Mutational analysis of a minibinder against a bacterial LprI-like protein

The starting design was a 65-residue minibinder directed against a bacterial protein containing a lysozyme inhibitor LprI-like N-terminal domain.

Target sequence: MKFHPLLLVSLLTCLVLPAAHGQSQLELNTQACGEYQKADGQLNSVYQQIRRQYSGQKQFLDKLTRAERAWIAYRDAHLDSRFPSNNPQLEYGSVYPMCRCQELTQLTRERIQFLKRWVEGVPEGEVCSGSIRISAVNRPLASRCGSSATHSDQTKG

Starting binder sequence: SVEETALAMFKFAIRDSTDPAQAAELQSIVDRLETEDLSDGEREALINRGQLVMPAPISAAGRDR

All structures and all gains or losses in binding were computational predictions, untested by experiment.

The binder lay against a helical face of the target, using its first and third helices. From helix 1, Val2, Thr5, Met9 and Phe12 covered a strip of the target running from Leu26 through Thr30 to Gln37. From helix 3, Glu44 and Ile47 rested on target Leu26, Gln51 hydrogen-bonded to target Thr30, and Leu52 met target Gln89, Tyr96 and Pro97. At the C-terminus, binder Arg65 lay near the like-charged target Arg69. Each mutant was compared with the parent sequence, meaning the best design up to that point.

1. Ala8Lys left predicted binding essentially unchanged, and the parent sequence was kept. Binder Ala8, in helix 1, had made no persistent contact, and the longer lysine only grazed target Gln37, suggesting a peripheral position.

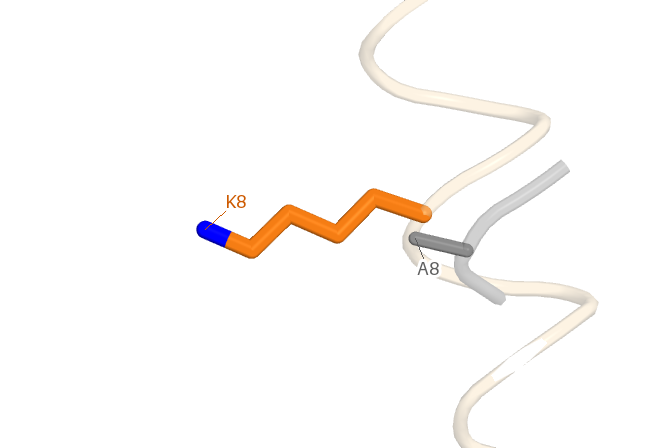
Ala8Lys, with the old side chain gray and the new one orange; target residues, blue in the close-ups, are too distant to appear here. Here and below, any dashes link polar atoms that lie close in one sampled model; only those that persist from model to model count as bonds in the text.

2. Val2His, Gln51Ser and Arg63Tyr together ranked far lower and were discarded. No reliable binding arrangement was found. Binder Val2 had packed against target Leu26, Glu27 and Thr30, and Gln51 against target Asn29, whereas Arg63 had only brushed target Asn44. A polar ring at position 2 or a shorter side chain at 51 may have loosened this packing.

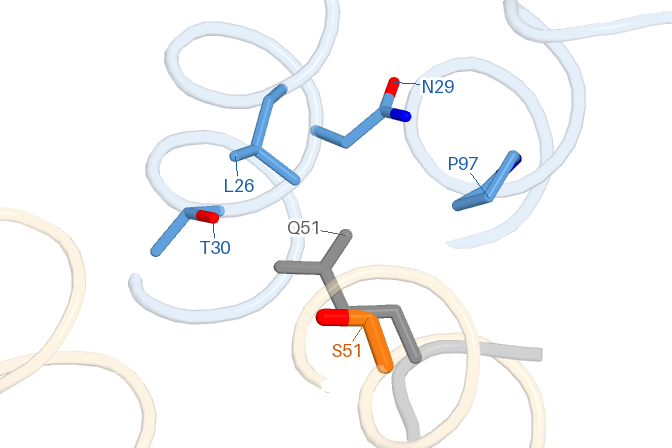
Gln51Ser, overlaid on the earlier pose, with target Leu26, Asn29, Thr30 and Pro97.

3. With Ala8Val, Glu44Leu and Ala61Gly, predicted binding was much weaker, and the parent sequence stood. The mutant could not be placed with confidence. Binder Glu44 had rested on target Leu26, and Ala61 on target Tyr47 and Glu68. Glycine removes a methyl group and tends to destabilize helices, but its share of the loss was not isolated.

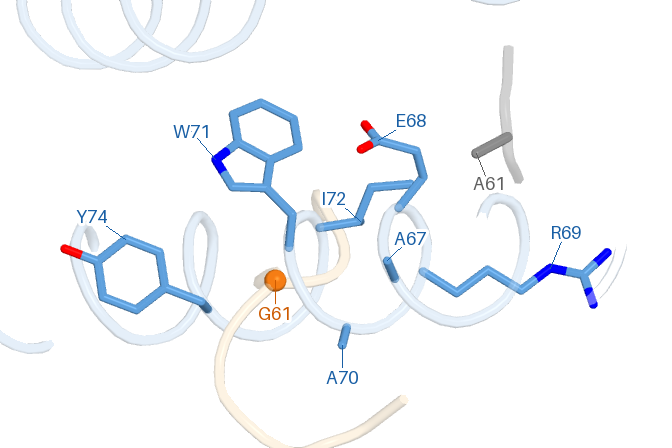
Ala61Gly, overlaid on the earlier pose, beside target residues including Glu68, Arg69 and Ile72.

4. Arg65Met ranked level with the parent sequence and was not adopted. In the binder's terminal loop, methionine packed against target Arg69 where the arginine had brought a like charge. Relieving that apparent repulsion gave no clear benefit, perhaps because an exposed tail can easily move aside.

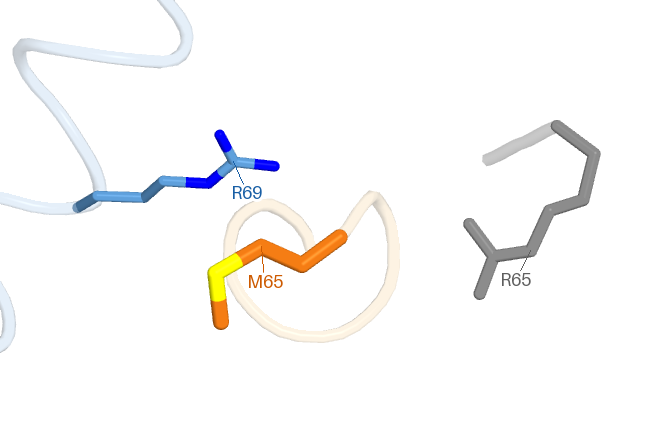
Arg65Met and target Arg69, with the old binder overlaid on the new pose.

5. The pair Pro55Glu and Pro57Tyr greatly reduced predicted binding and was dropped. In helix 3, Pro55 had lightly touched target Arg100, and the backbone at Pro57 had hydrogen-bonded to target Arg75. Although glutamate could in principle pair with arginine, no dependable pose emerged, and the responsible mutation remained unclear.

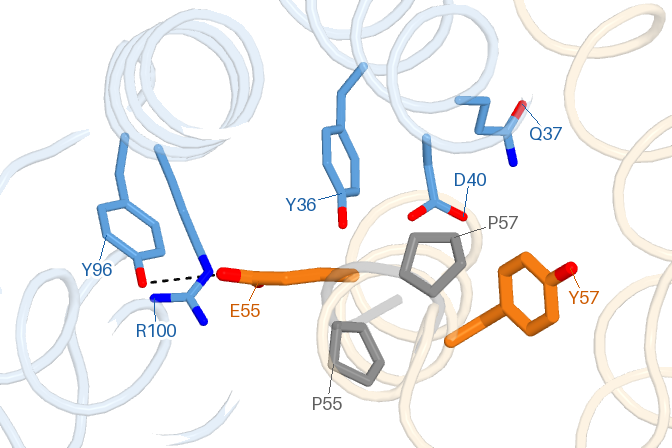
Pro55Glu and Pro57Tyr with target Tyr36, Gln37, Asp40, Tyr96 and Arg100.

6. Met9Leu gave weaker predicted binding, so methionine was retained. In helix 1, it had lain across target Thr30, Cys33, Gly34 and Gln37, with a backbone hydrogen bond to Gln37. The mutant's placement was uncertain. Leucine is similarly hydrophobic but branched, and may fit this shallow surface less well than a slender, flexible chain.

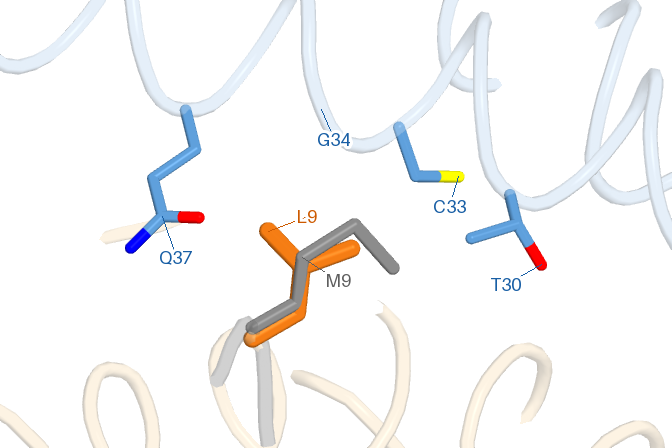
Met9Leu with target Thr30, Cys33, Gly34 and Gln37.

7. Combining Glu44Asp, Ala56Lys and Ala60Val made little difference to predicted binding, and the parent sequence remained. Binder Asp44 still rested on target Leu26, and Lys56 gained a backbone hydrogen bond to target Tyr36, but Val60 only skimmed target Tyr47, where alanine had packed. Binder Pro55 reached target Leu104 while Met9 left target Gly34. These gains and losses may have cancelled.

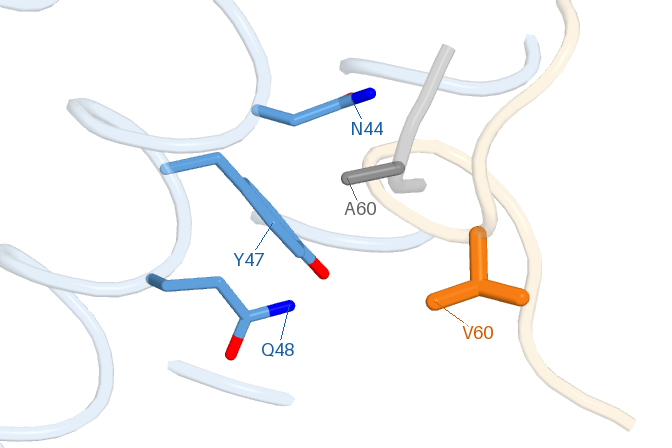
Ala60Val with target Asn44, Tyr47 and Gln48.

8. The mutant carrying Ile47Arg, Gln51Phe and Arg63Asn ranked far lower and was set aside. Its pose was unresolved. A charged side chain had replaced the isoleucine against hydrophobic target Leu26, and a bulky ring had replaced the hydrogen-bond partner of target Thr30. Either seemed a likelier cause than the mutation at the marginal binder position 63.

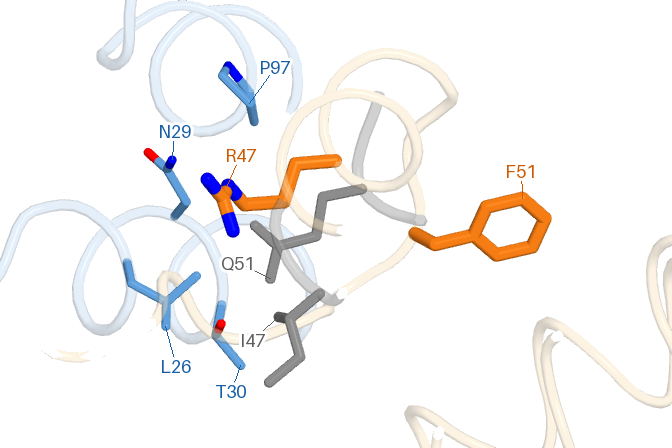
Gln51Phe and Ile47Arg, overlaid on the earlier pose, with target Leu26, Asn29, Thr30 and Pro97.

9. Val2Gly, Ala56Val and Ala60Val made predicted binding much weaker and were not kept. No trustworthy complex was obtained. Glycine removed the side chain that had covered target Leu26, Glu27 and Thr30. Since Ala60Val had been tolerated in mutant 7, suspicion fell more on this loss or on Ala56Val, near target Tyr36 and Arg75.

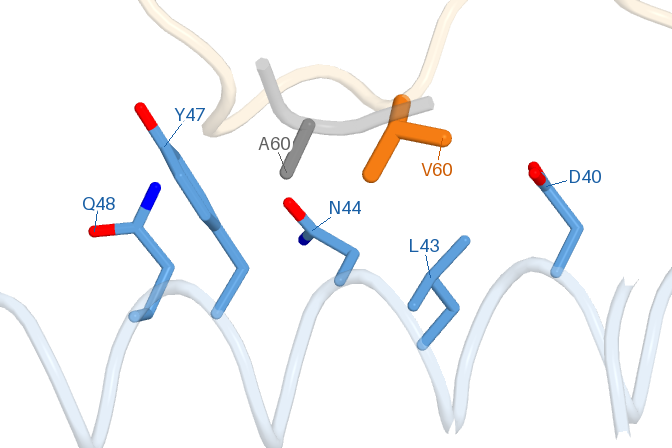
Ala60Val with target Asp40, Leu43, Asn44, Tyr47 and Gln48.

10. Ile47Met reduced predicted binding, and isoleucine stayed. The helix 3 isoleucine had packed against target Leu26, whereas the mutant had no well-defined pose. Hydrophobicity alone was apparently insufficient, and the compact, branched shape of isoleucine may have mattered.

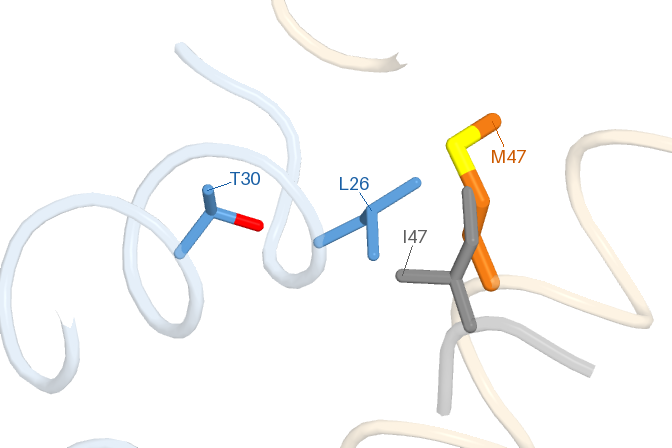
Ile47Met with target Leu26 and Thr30.

11. Ser59Glu improved predicted binding, and this mutant became the parent sequence. The helix 3 serine had grazed target Asp40 and Ile72, and the glutamate made no lasting contact, so the effect was probably indirect. Binder Arg65 now formed a salt bridge with target Asp40 and packed against target Asn44. Binder Pro55 also reached target Leu104, while Ala60 left target Tyr47.

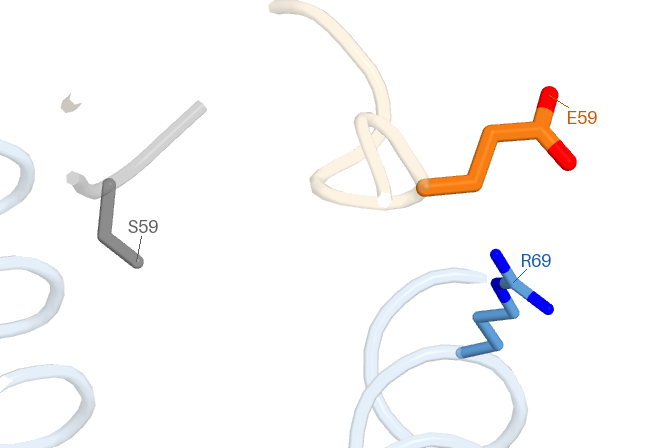
Ser59Glu and target Arg69, with the old binder overlaid on the new pose.

12. Met9Arg, Phe12His and Ile47Leu together ranked far below the new parent sequence and were discarded. The mutant could not be positioned reliably. Binder Met9 had covered target Cys33, Gly34 and Gln37, Phe12 had met target Gln37, and Ile47 target Leu26. Positions 9 and 47 had each proved sensitive to conservative mutation, making them plausible sources of the loss.

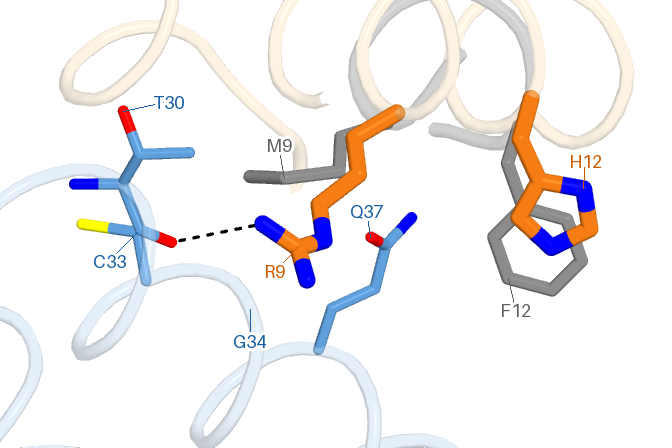
Met9Arg and Phe12His with target Thr30, Cys33, Gly34 and Gln37.

13. With Phe12His and Pro57Val, predicted binding was much stronger, and both were carried forward. Binder His12 packed against target Gln37 as phenylalanine had, while Val57 lost the proline's faint contacts with target Ile72 and Arg75. The pose shifted: binder Met9 and Gln51 packed onto target Thr30, and Pro55 moved from target Leu104 to Cys101. Packing of binder Met9 on target Gln37 and of binder Asn48 on target Pro97 was lost. Removing a proline may have let helix 3 settle differently, but the mutated residues' own contacts did not explain the gain, and neither could be credited alone.

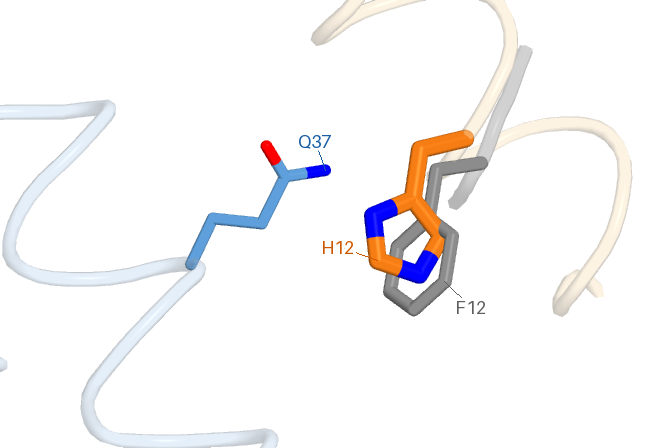
Phe12His with target Gln37.

14. Gln51Leu with Leu52Val left predicted binding about the same, so the parent sequence was kept. Binder Leu51 still packed against target Asn29 and Thr30 but gave up the hydrogen bond to Thr30 and the contact with target Cys33. The smaller Val52 retained target Gln89 while losing Tyr96 and Pro97. Those interactions therefore appeared dispensable in this pose.

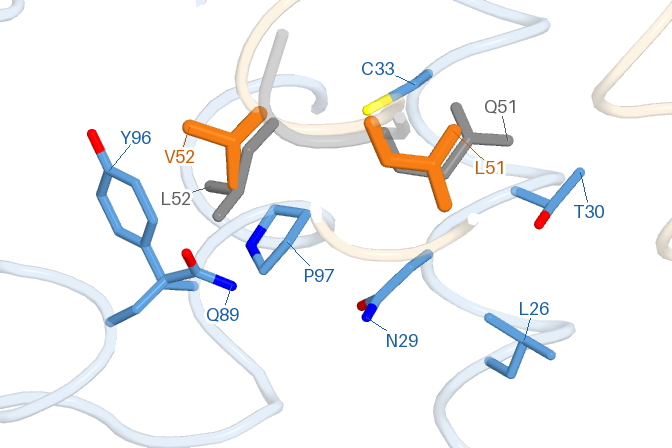
Gln51Leu and Leu52Val with target residues including Asn29, Thr30, Gln89, Tyr96 and Pro97.

15. Gln51Leu, Leu52Val and Pro55Ile ranked higher, giving a new parent sequence. As the first two mutations had been neutral in mutant 14, the gain could be traced to adding Pro55Ile. Proline had packed against target Cys33, Tyr36 and Cys101; isoleucine kept both cysteines and exchanged Tyr36 for Arg100. Binder Leu51 additionally reached target Pro97, and Val52 met target Tyr96. Isoleucine probably filled the largely nonpolar site better while restoring a backbone amide hydrogen to the helix. Binder Glu59 also ceased to lie near the like-charged target Asp76.

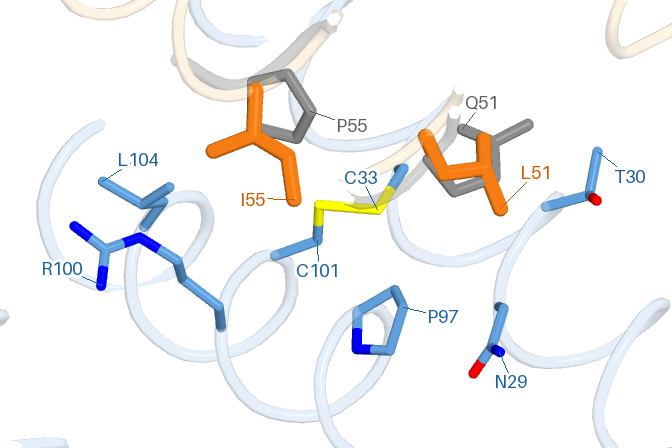
Pro55Ile and Gln51Leu with target residues including Asn29, Thr30, Cys33, Pro97, Arg100 and Cys101.

16. After Val52Gln, Glu59Pro and Arg65Leu, predicted binding was sharply reduced, and none was retained. Binder Glu59 had by then acquired a salt bridge with target Arg100, plus packing and a backbone hydrogen bond with target Arg75; proline kept none of these. Leu65 abandoned target Asp40 and Asn44 for Glu68 and Arg69, and Gln52 merely brushed target Gln89 and Pro97. The pose moved, and binder Ile58 lost target Tyr36, Gln37 and Asp40. Lost charge pairing and a helix-disrupting proline may both have contributed.

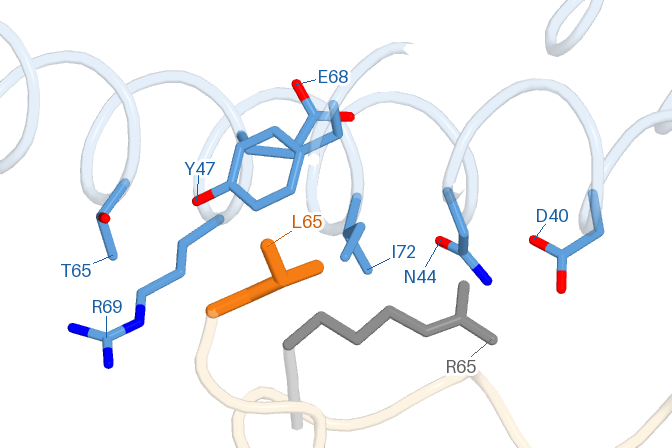
Arg65Leu with target residues including Asp40, Asn44, Glu68 and Arg69.

17. Met9Gln, His12Lys and Ile55Phe jointly ranked alongside the parent sequence, which was retained. Binder Gln9, unbranched near the backbone like methionine, stayed on target Gly34 and hydrogen-bonded to the backbone of target Thr30. Lys12 preserved the packing against target Gln37. Phe55 kept target Arg100 and Cys101 and traded Cys33 for Tyr36 and Tyr96, suggesting that the site could accommodate an aromatic ring.

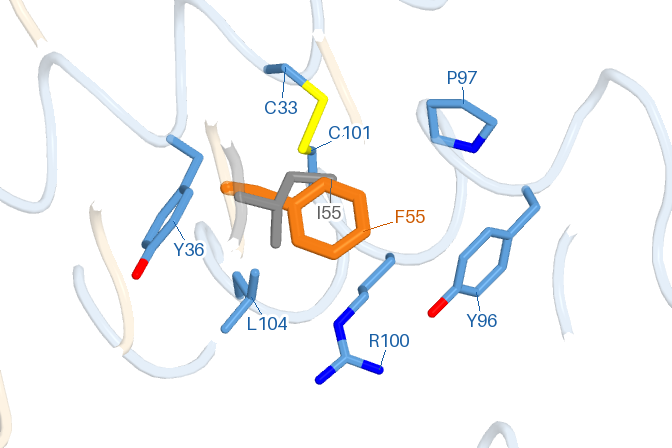
Ile55Phe with target residues including Cys33, Tyr36, Tyr96, Arg100 and Cys101.

18. For Ala6Tyr, Ile55Tyr and Gly62Met, predicted binding was far weaker, and the parent sequence stood. No credible pose was obtained. Binder Ala6 and Gly62 had only grazed target Thr30 and Ile72, respectively, and larger side chains may have crowded the interface there. Alternatively, the hydroxyl of Tyr55 may have been poorly accommodated where phenylalanine had fitted.

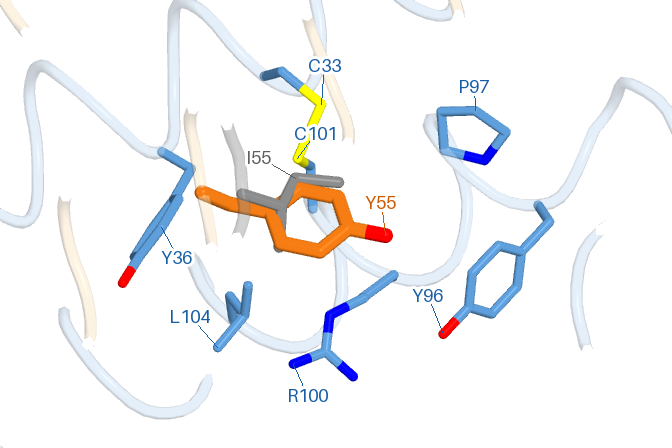
Ile55Tyr with target residues including Cys33, Tyr36, Tyr96, Arg100 and Cys101.

The best design overall was mutant 15, carrying Phe12His, Gln51Leu, Leu52Val, Pro55Ile, Pro57Val and Ser59Glu. It ranked far above the starting design, and its interface was predicted with confidence.

Final binder sequence: SVEETALAMFKHAIRDSTDPAQAAELQSIVDRLETEDLSDGEREALINRGLVVMIAVIEAAGRDR

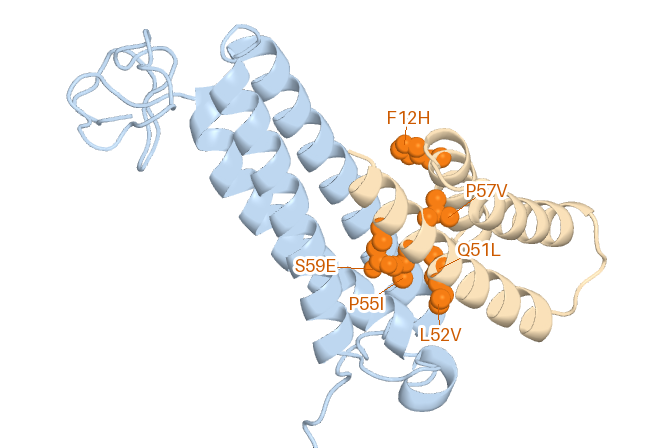
The final complex, with the target pale blue, the binder pale orange and side chains differing from the start as orange spheres.

The predictions favored close, mostly nonpolar packing along the target strip from Leu26 to Gln37. Binder Val2 and Ile47 covered target Leu26, with isoleucine preferred to methionine at 47, and position 9 suited a slender side chain across target Thr30 and Gly34. Binder position 12 accepted aromatic or polar partners for target Gln37. At the center, the predictions favored a hydrophobic residue, isoleucine or possibly phenylalanine, at binder position 55 against target Cys101 and Arg100. It was flanked by Leu51 and Val52 near target Pro97 and Tyr96, and by Ile58 on target Tyr36. Farther along, the favored design used complementary charges, pairing binder Glu59 with target Arg100, binder Arg63 with target Asp76, and binder Arg65 with target Asp40.

The clearest substitutions to avoid were leucine at binder position 9 and methionine at 47, each of which reduced predicted binding by itself. On the weaker evidence of combined mutations, the predictions also disfavored replacing Val2, placing arginine at 9 or 47, using glutamate or tyrosine at 55, and introducing proline or glycine late in helix 3.